# Substitutions in a minibinder against a Streptomyces cupin

The starting design is a 93-residue, four-helix minibinder set against a cupin from Streptomyces. All the structures and binding effects described here are computational predictions, not measurements.

Target sequence: MAGDGFLVPPGRSRGGERRFLGDPLRMLVEGADTGGAFTAVELVHERGFSTPWHVHRNEDEALYVLDGELVVICGEERWEAGPGGFVHLPRSVPHGLKVVSESARILALCVPSGFEHFARDVADLRIGEETAHQLADIAGKYGVQVLGPLPER

Starting design: DFFFLDREERREQLRELLRELENGDDPSDENFIALLFLFLFYEPDEDDPNFDEDDYRDYSRDAFRGFDFERFRDYYRRHRDYFIDKVRRRLAQ

This is the structural model for those sequences.
């Protein structure tokens, strides 16, 4: 279901402003735009942000660091990635990242698409005592298995 | 919800949370979700003298896989001083 090409101008997002885990998310292209081939977003996170140790069943992930510094743990590897760094995070390999600079801005690609649905379901969570349980359920729905806290490598 | 706030809105909610914690009150549900967010998505402050590495490791192994809100509330109550420190550090950044 590929459509016409388009430009997303600097600072703009397709479909309006969005958040992921409270941090800015710029939707650049969705599965609906690419016939399911991939999703691309830009994310900004602050110092101390850390994903859990997790694995994707359904998609590969790639990160391109636009600004800032990350530590990425992938399988047995530990990488430090600064601007211009490209990180390949294949499905079925546990991984996670943390932000070690004051902030980081990251282009994230998911192949095939699907991240936008996960991000939407997270954005639609209702405030309440069940919020954390719902996050785990949403991850499972999209083939993301959380394995624990990000390991020290 | 803390998950959807921008940076300045999150800082304001963290200030309110800090006031509640320093008063000795249990946080409101919204502020308690902020504590949960900090626990799940920010690395532990291992250099904090109030950080109990063994209890963190024991608790966190299950918490990231299948969250139980009451078990987190119990964990928070055991580690109030650590969480106060953690919120202060986030506000100082």
């Amino acid at each position: 279901m590929a459509g016409d090409g388009f430009l997303v101008p600097p600072g703009r997002s397709r479909g309006g402003e969005r958040r992921f885990l409270g941090d800015p998310l710029r939707m650049l292209v969705e599965g609906a735009d690419t016939g399911g081939a991939f999703t691309a977003v830009e994310l900004v996170h602050e110092r101390g942000f850390s994903t859990p140790w997790h694995v994707h069943r359904n998609e590969d992930e790639a990160l391109y660091v636009l600004d800032g510094e990350l530590v990425v743990i992938c399988g047995e590897e530990r990488w430090e990635a600064g601007p211009g760094g490209f990180v390949h995070l294949p499905r079925s390999v546990p991984h996670g990242l943390k932000v070690v600079s004051e902030s980081a801005r990251i282009l994230a690609l998911c192949v095939p698409s699907g991240f936008e649905h996960f991000a939407r379901d997270v954005a639609d969570l209702r405030i309440g005592e069940e919020t954390a349980h719902q996050l785990a359920d949403i991850a499972g729905k999209y083939g993301v298995q959380v394995l624990g806290p990000l390991p020290e490598r | 919800d803390f998950f959807f706030l921008d940076r300045e809105e999150r800082r304001e909610q963290l200030r309110e949370l800090l006031r509640e914690l320093e008063n000795g009150d249990d946080p409101s549900d919204e502020n308690f979700i902020a504590l949960l967010f900090l626990f799940l998505f920010y690395e532990p402050d291992e250099d904090d003298p109030n950080f109990d590495e063994d209890d963190y490791r024991d608790y966190s192994r299950d918490a990231f896989r299948g969250f139980d809100f009451e078990r987190f509330r119990d964990y928070y109550r055991r580690h109030r001083d650590y969480f106060i420190d953690k919120v202060r550090r986030r506000l100082a950044q």

The binder's second helix lays F37 and F41 on target L21. Binder F41 and E43 form backbone hydrogen bonds with target S50 and G48, and binder Y42 lies between them. From the third helix, F64 rests on target P52, G148 and P149, while the following loop reaches target E129 and A132. Salt bridges join binder R7, R10 and E43 to target E46, D23 and K98, respectively.

Each mutant is made from the best design so far and compared with it. Substitutions always refer to the binder.

## L40A + E46F

Binder L40, in the second helix, grazes target S50, and the binder's loop residue E46 sits near the like charge of target E152. Once L40A + E46F is in the sequence, predicted affinity is much lower. No reliable pose emerges, and the starting design stays. Removing a repulsion sounds helpful, but any benefit is outweighed here, and the cost cannot be assigned to either substitution.

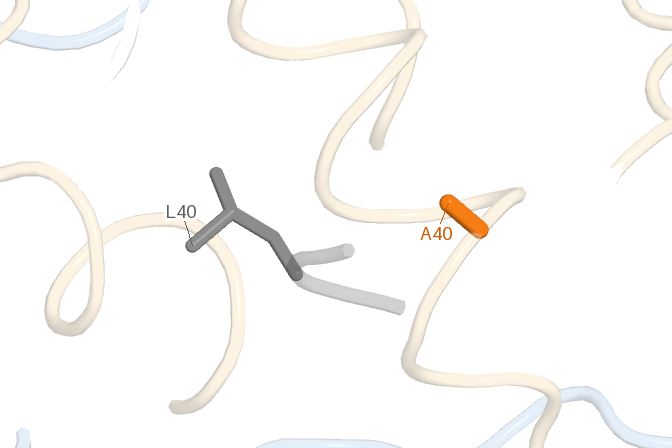
L40A overlaid on the earlier pose, with the old side chain gray and the new one orange; target residues, blue in these close-ups, are too distant to be drawn. The close-ups each come from a single predicted structure, whose polar contacts are dashed; the text counts only contacts that most of the models share.

## Y42L

Binder Y42 lies in a loop against target G48 and F49. Let's talk about Y42L: it is predicted to hurt binding badly. The mutant has no trustworthy placement and is dropped. Glycine leaves its backbone exposed, and a flat ring probably covers that surface better than a branched leucine can.

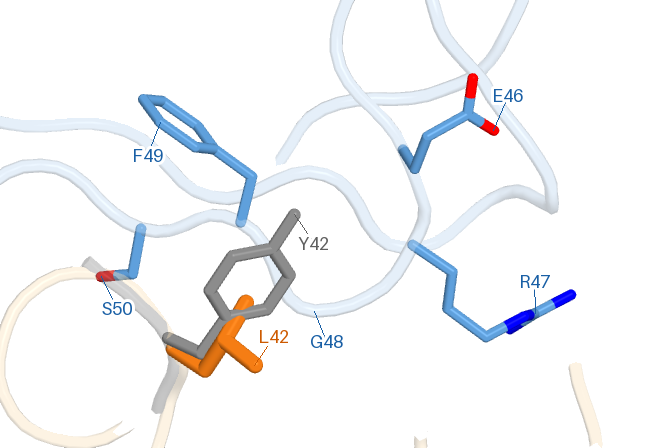
Y42L overlaid on the earlier pose, beside target E46 through S50.

## D6N + F69Y

Binder D6 just reaches target R19 and G22, while F69, in a loop, rests against target E129. This pair leaves predicted affinity about as it is. N6 and Y69 keep the same contacts, suggesting that neither the lost charge nor the added hydroxyl matters much here. The starting design remains the best so far.

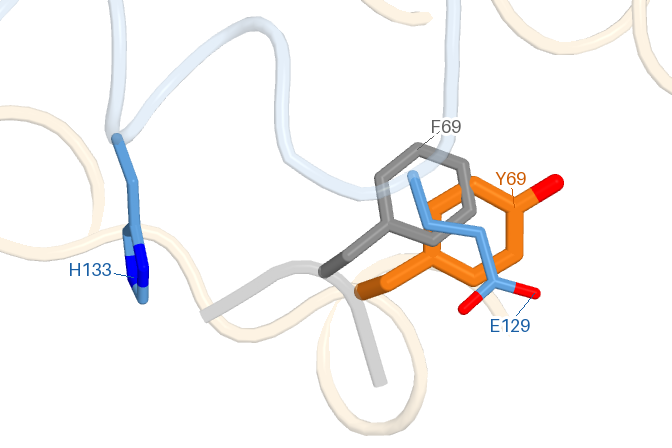
F69Y near target E129 and H133.

## D1T + Y42M

The binder's terminal D1 brushes target L125 and I127, and Y42 covers target G48 and F49. For D1T + Y42M, computed binding is far weaker. The pose is uncertain and the pair is discarded. D1T may contribute, but the result agrees with Y42L: a hydrophobic chain seems a poor stand-in for the ring.

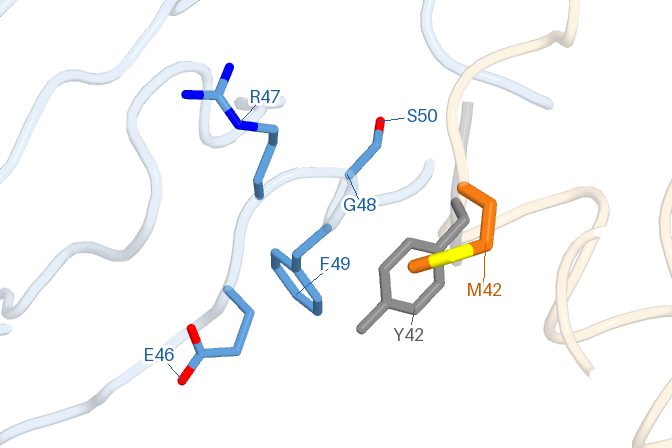
Y42M beside target E46 through S50.

## L36F + F69V

Binder L36, in the second helix, has no stable contact with the target, and F69 leans on target E129. Bearing L36F + F69V, the binder is expected to bind with roughly unchanged strength. F36 finds no lasting partner, and V69 only grazes target A132. The pose shifts, bringing binder F67 onto target L135 but breaking the backbone hydrogen bond from binder F3 to target G22. These changes may offset each other, and the pair is not kept.

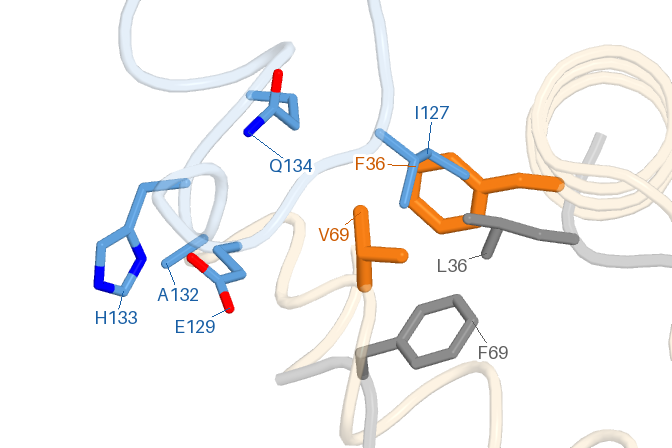
F69V and L36F near target I127, E129 and A132.

## L40F + F64V

Binder L40 lightly touches target S50, while F64 spreads over target P52, G148 and P149. By the prediction, L40F + F64V is a large loss for binding. No dependable pose is found, so the starting design stands. Valine may be too short to cover the proline and glycine patch, or the ring at position 40 may be too bulky; this mutant cannot separate the two.

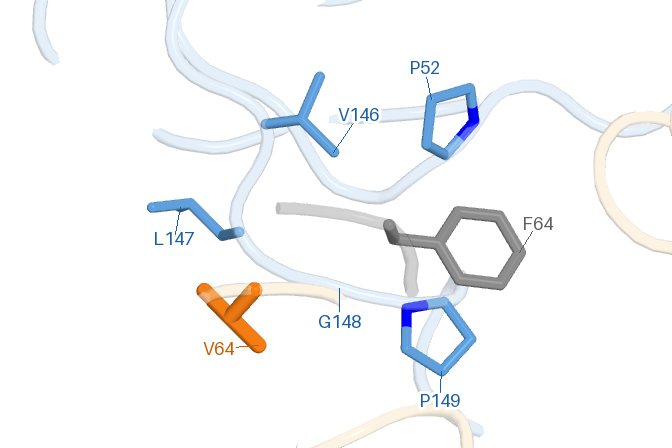
F64V overlaid on the earlier pose, near target P52, G148 and P149.

## F37Y

Binder F37 extends from the second helix onto target L21. With F37Y in place, modelled affinity falls sharply. The mutant cannot be placed with confidence and is set aside. A hydroxyl in a hydrophobic contact needs a hydrogen-bond partner, and it may find none in this arrangement, though there is no reliable structure to confirm that.

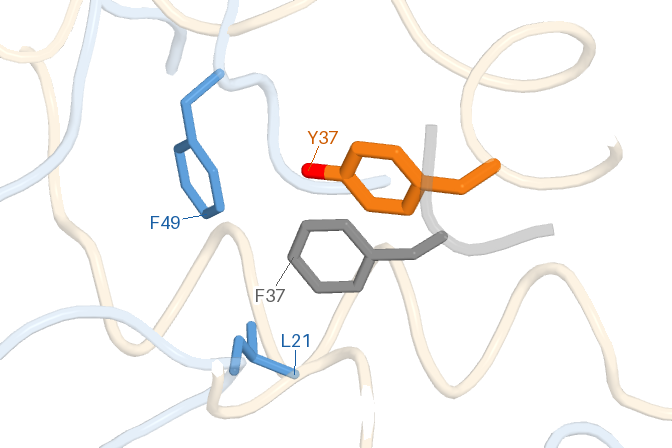
F37Y overlaid on the earlier pose, near target L21 and F49.

## Y42R

Binder Y42 still rests on target G48 and F49. Exchanging it for arginine is predicted to hurt binding severely. Again there is no credible pose, and the tyrosine stays. With leucine, methionine and arginine all faring poorly, the likeliest inference is that this site needs the ring's shape, which neither hydrophobicity nor length replaces.

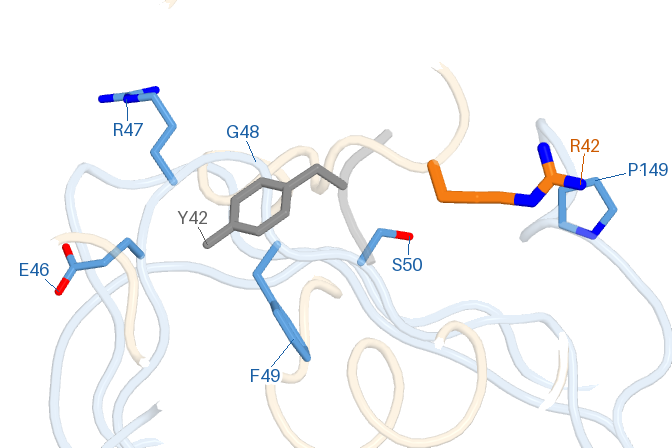
Y42R overlaid on the earlier pose, near target E46 through S50 and P149.

## D6T + F67L

Binder D6 skims target R19 and G22, and the loop residue F67 sits on target A132. The two substitutions leave computed affinity essentially as is. T6 still brushes R19, and L67 still covers A132, so a smaller hydrophobic side chain appears sufficient there. Binder F3 gains target V122, while binder R65 stops packing against target L147. The pair is not carried forward.

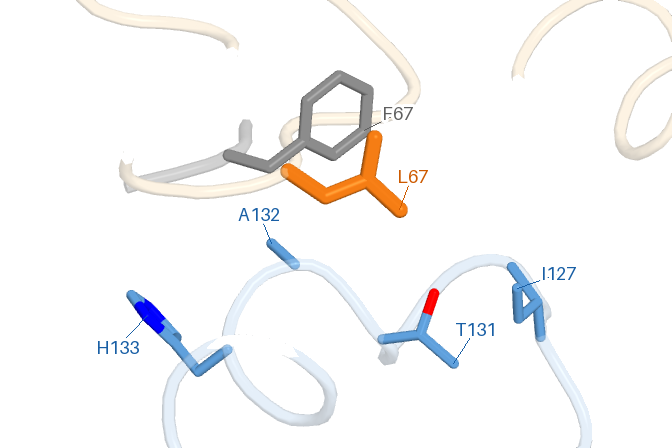
F67L near target I127, T131, A132 and H133.

## D6Q + Q93E

Binder D6 has only slight contact with target R19 and G22, as does the terminal Q93 with target R47. For D6Q + Q93E, predicted binding is much weaker. The pose becomes unreliable and the mutant is rejected. Such marginal contacts do not explain the loss, especially since mutants with asparagine or threonine at position 6 are tolerated.

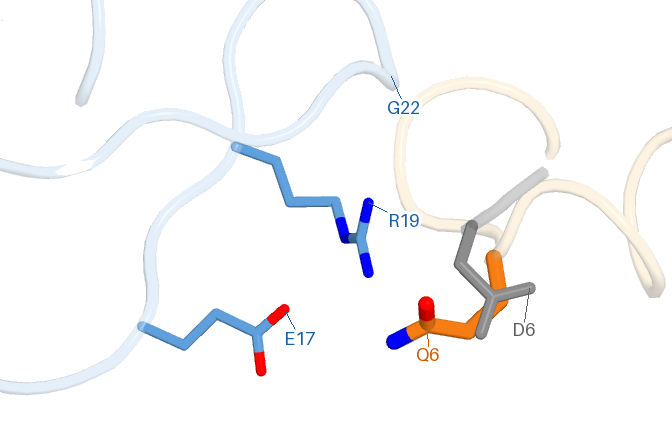
D6Q near target E17, R19 and G22.

## R57Y + F64W

Both positions are in the binder's third helix. R57 makes no lasting target contact, and F64 lies on target P52, G148 and P149. Bearing R57Y + F64W, the binder is predicted to bind more strongly, and this becomes the best design so far.

Y57 settles against target P149 and E152, while W64 keeps the old contacts and reaches target V146. Aromatic faces pack well on proline, so both may help, although neither is tested alone. Elsewhere, binder L40 meets target A132 and binder F41 meets target L135, while binder F4 leaves target A123.

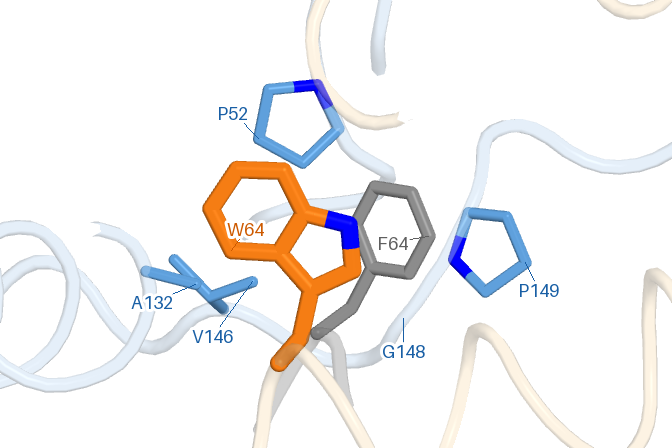
F64W among target P52, A132, V146, G148 and P149.

## I33G + D62R

In the design carrying Y57 and W64, binder I33 in the second helix presses on target G128. D62, in the third helix, has no regular target partner. As modelled, I33G + D62R is a gain for binding, and both substitutions are kept.

G33 only grazes target I127, and R62 remains out of steady contact. However, binder D1 now hydrogen-bonds to the backbone of target I127, binder L40 reaches target T131, and W64 reaches target A132. The bond from binder F3 to target G22 is lost. Removing the isoleucine may let this target loop sit closer, but an indirect effect of R62 is also possible.

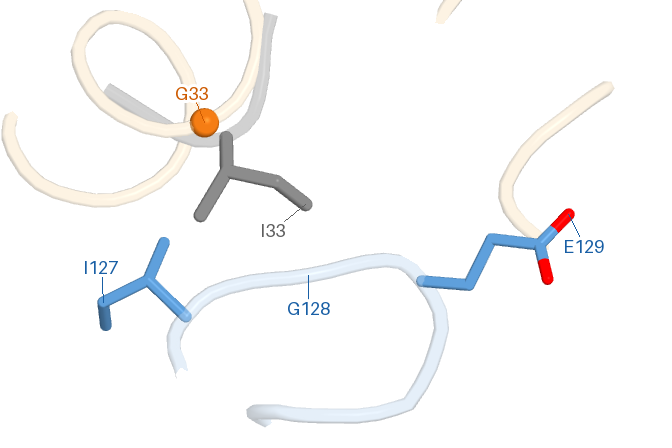
I33G beside target I127, G128 and E129.

## F37W + E43R

Binder F37 now rests on target I127. The loop residue E43 forms a backbone hydrogen bond with target G48 and a salt bridge with target K98. Once F37W + E43R is introduced, expected affinity is far lower, and the pair is dropped.

R43 keeps the backbone bond but loses the salt bridge, as one would expect of a positive side chain facing lysine. W37 merely brushes target L21, the pose shifts, and binder L40 comes off target T131 and A132. Charge reversal and added bulk are both plausible causes.

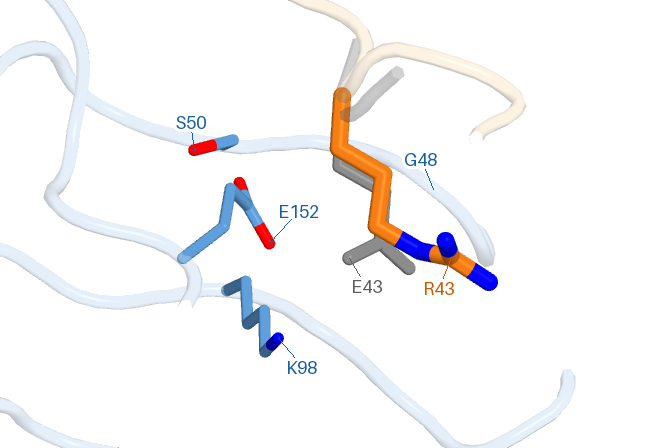
E43R near target G48, S50, K98 and E152.

## F37Y in the design carrying G33, Y57, R62 and W64

Here binder F37 lies against target I127, whereas in the starting design it lies against target L21. In this setting, F37Y is predicted to help binding greatly, and the mutant becomes the best design so far.

Y37 stays on I127 and adds a hydrogen bond to the backbone of target L21. Binder F3 gains target R126. Binder F72 and R73 form backbone hydrogen bonds to target E129, as binder F67 and F69 withdraw from it. The intervening substitutions have probably positioned the ring so that its hydroxyl finds a partner. A substitution that fares badly in one background can be worth retesting in another.

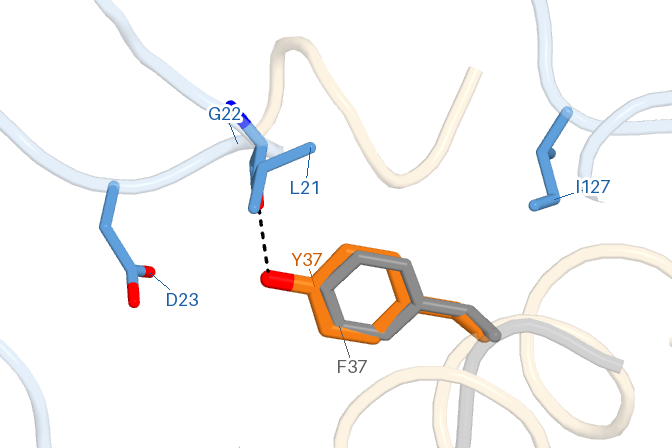
F37Y near target L21, G22, D23 and I127.

## L40Y

Binder L40 now fits against T131 and A132 in a target helix. L40Y markedly weakens predicted affinity. Y40 keeps A132 but loses T131, and the bonds from binder F72 and R73 to target E129 disappear. New packing elsewhere, including binder F3 on target G22, does not compensate. The ring is probably too large for this spot, which would also fit the earlier mutant containing L40F. Leucine stays.

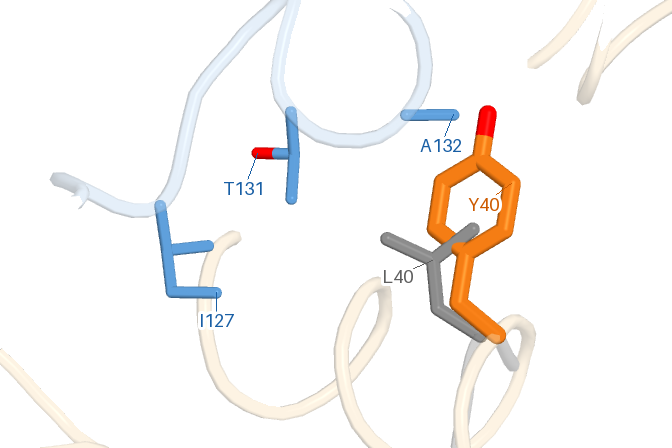
L40Y near target I127, T131 and A132.

## L36R + R71H

Binder L36 now lies on target I127 and G128, and the loop residue R71 just reaches target E129. For L36R + R71H, modelled binding is far lower. No convincing pose remains, so neither is adopted. Arginine may suit the nonpolar contact poorly, and histidine may give up an attraction to E129, but their effects are not separated.

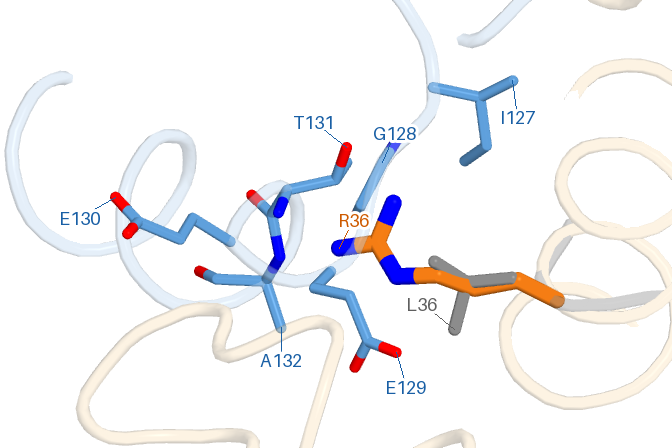
L36R overlaid on the earlier pose, beside target I127 through A132.

## L36F + Y37F

Binder L36 covers target I127 and G128, while Y37 touches I127 and hydrogen-bonds to the backbone of target L21. Bearing L36F + Y37F, the binder is expected to bind much less strongly, and the pair is discarded.

F36 moves to target T131 and A132, and F37 packs on L21 without the hydrogen bond. Neither now holds I127, and binder F3 and F4 lose target R126. Removing the hydroxyl reverses a substitution that helped by itself in this background, so it likely explains part of the loss. F36, tolerated earlier when it had no steady contact, may add to it.

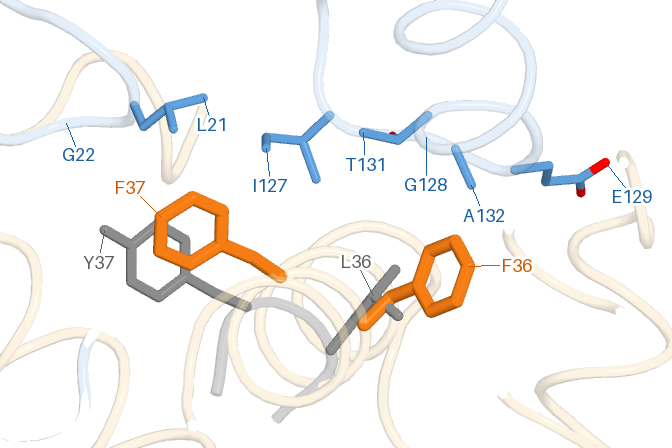
L36F and Y37F near target L21, I127, G128, T131 and A132.

## W64R

Binder W64 sits among target P52, A132, L135, V146, G148 and P149. In the prediction, W64R is a major loss for binding. R64 makes no stable contact and the pose shifts, with binder L40 moving onto target P52 and G148, and binder D1 losing target I127. This nonpolar site apparently needs a broad ring and offers little to a charged chain. Tryptophan is retained.

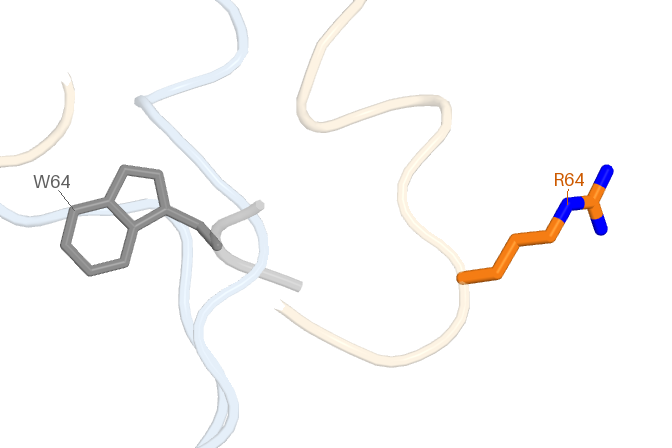
W64R with the previous binder overlaid on the new pose, and no target residue near enough to be drawn.

## The resulting design

The best design overall carries I33G + F37Y + R57Y + D62R + F64W. It is predicted to bind far better than the starting design, and its interface is modelled with confidence.

Final design: DFFFLDREERREQLRELLRELENGDDPSDENFGALLYLFLFYEPDEDDPNFDEDDYYDYSRRAWRGFDFERFRDYYRRHRDYFIDKVRRRLAQ

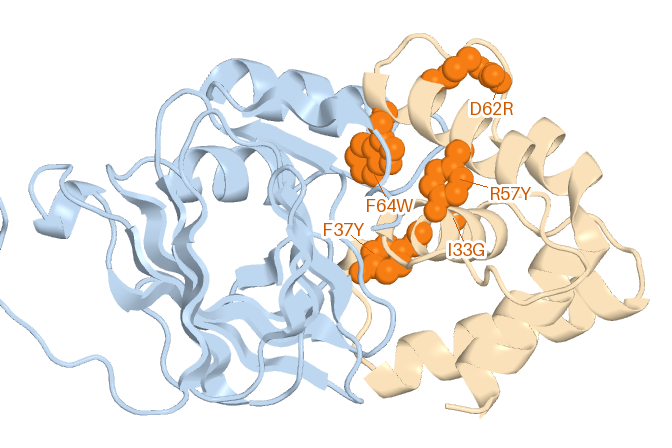
The whole final complex, with the target pale blue, the binder pale orange and the side chains that differ from the start as orange spheres.

## What this target wants from a binder

The predictions favor aromatic rings over the target's proline and glycine surfaces. Binder position 64 does best with tryptophan on the patch around target P52, G148 and P149, accompanied by tyrosine at 57. Binder position 42 favors tyrosine over target G48 and F49, between the backbone hydrogen bonds of binder F41 and E43.

Along target I127 through A132, the predictions favor a close fit: leucines at binder positions 36 and 40, and glycine at 33, which is tested only together with R62. In that setting, tyrosine at 37 links target I127 to the backbone of target L21. The favored design also keeps an acid at binder position 43 facing target K98, and arginines facing target D23 and E46.

The changes to avoid, by these predictions, are losing the ring at binder position 42 or 64, enlarging position 40, and probably placing a positive charge at 36 or 43. Binder positions 67 and 69 appear more forgiving, at least in the starting design.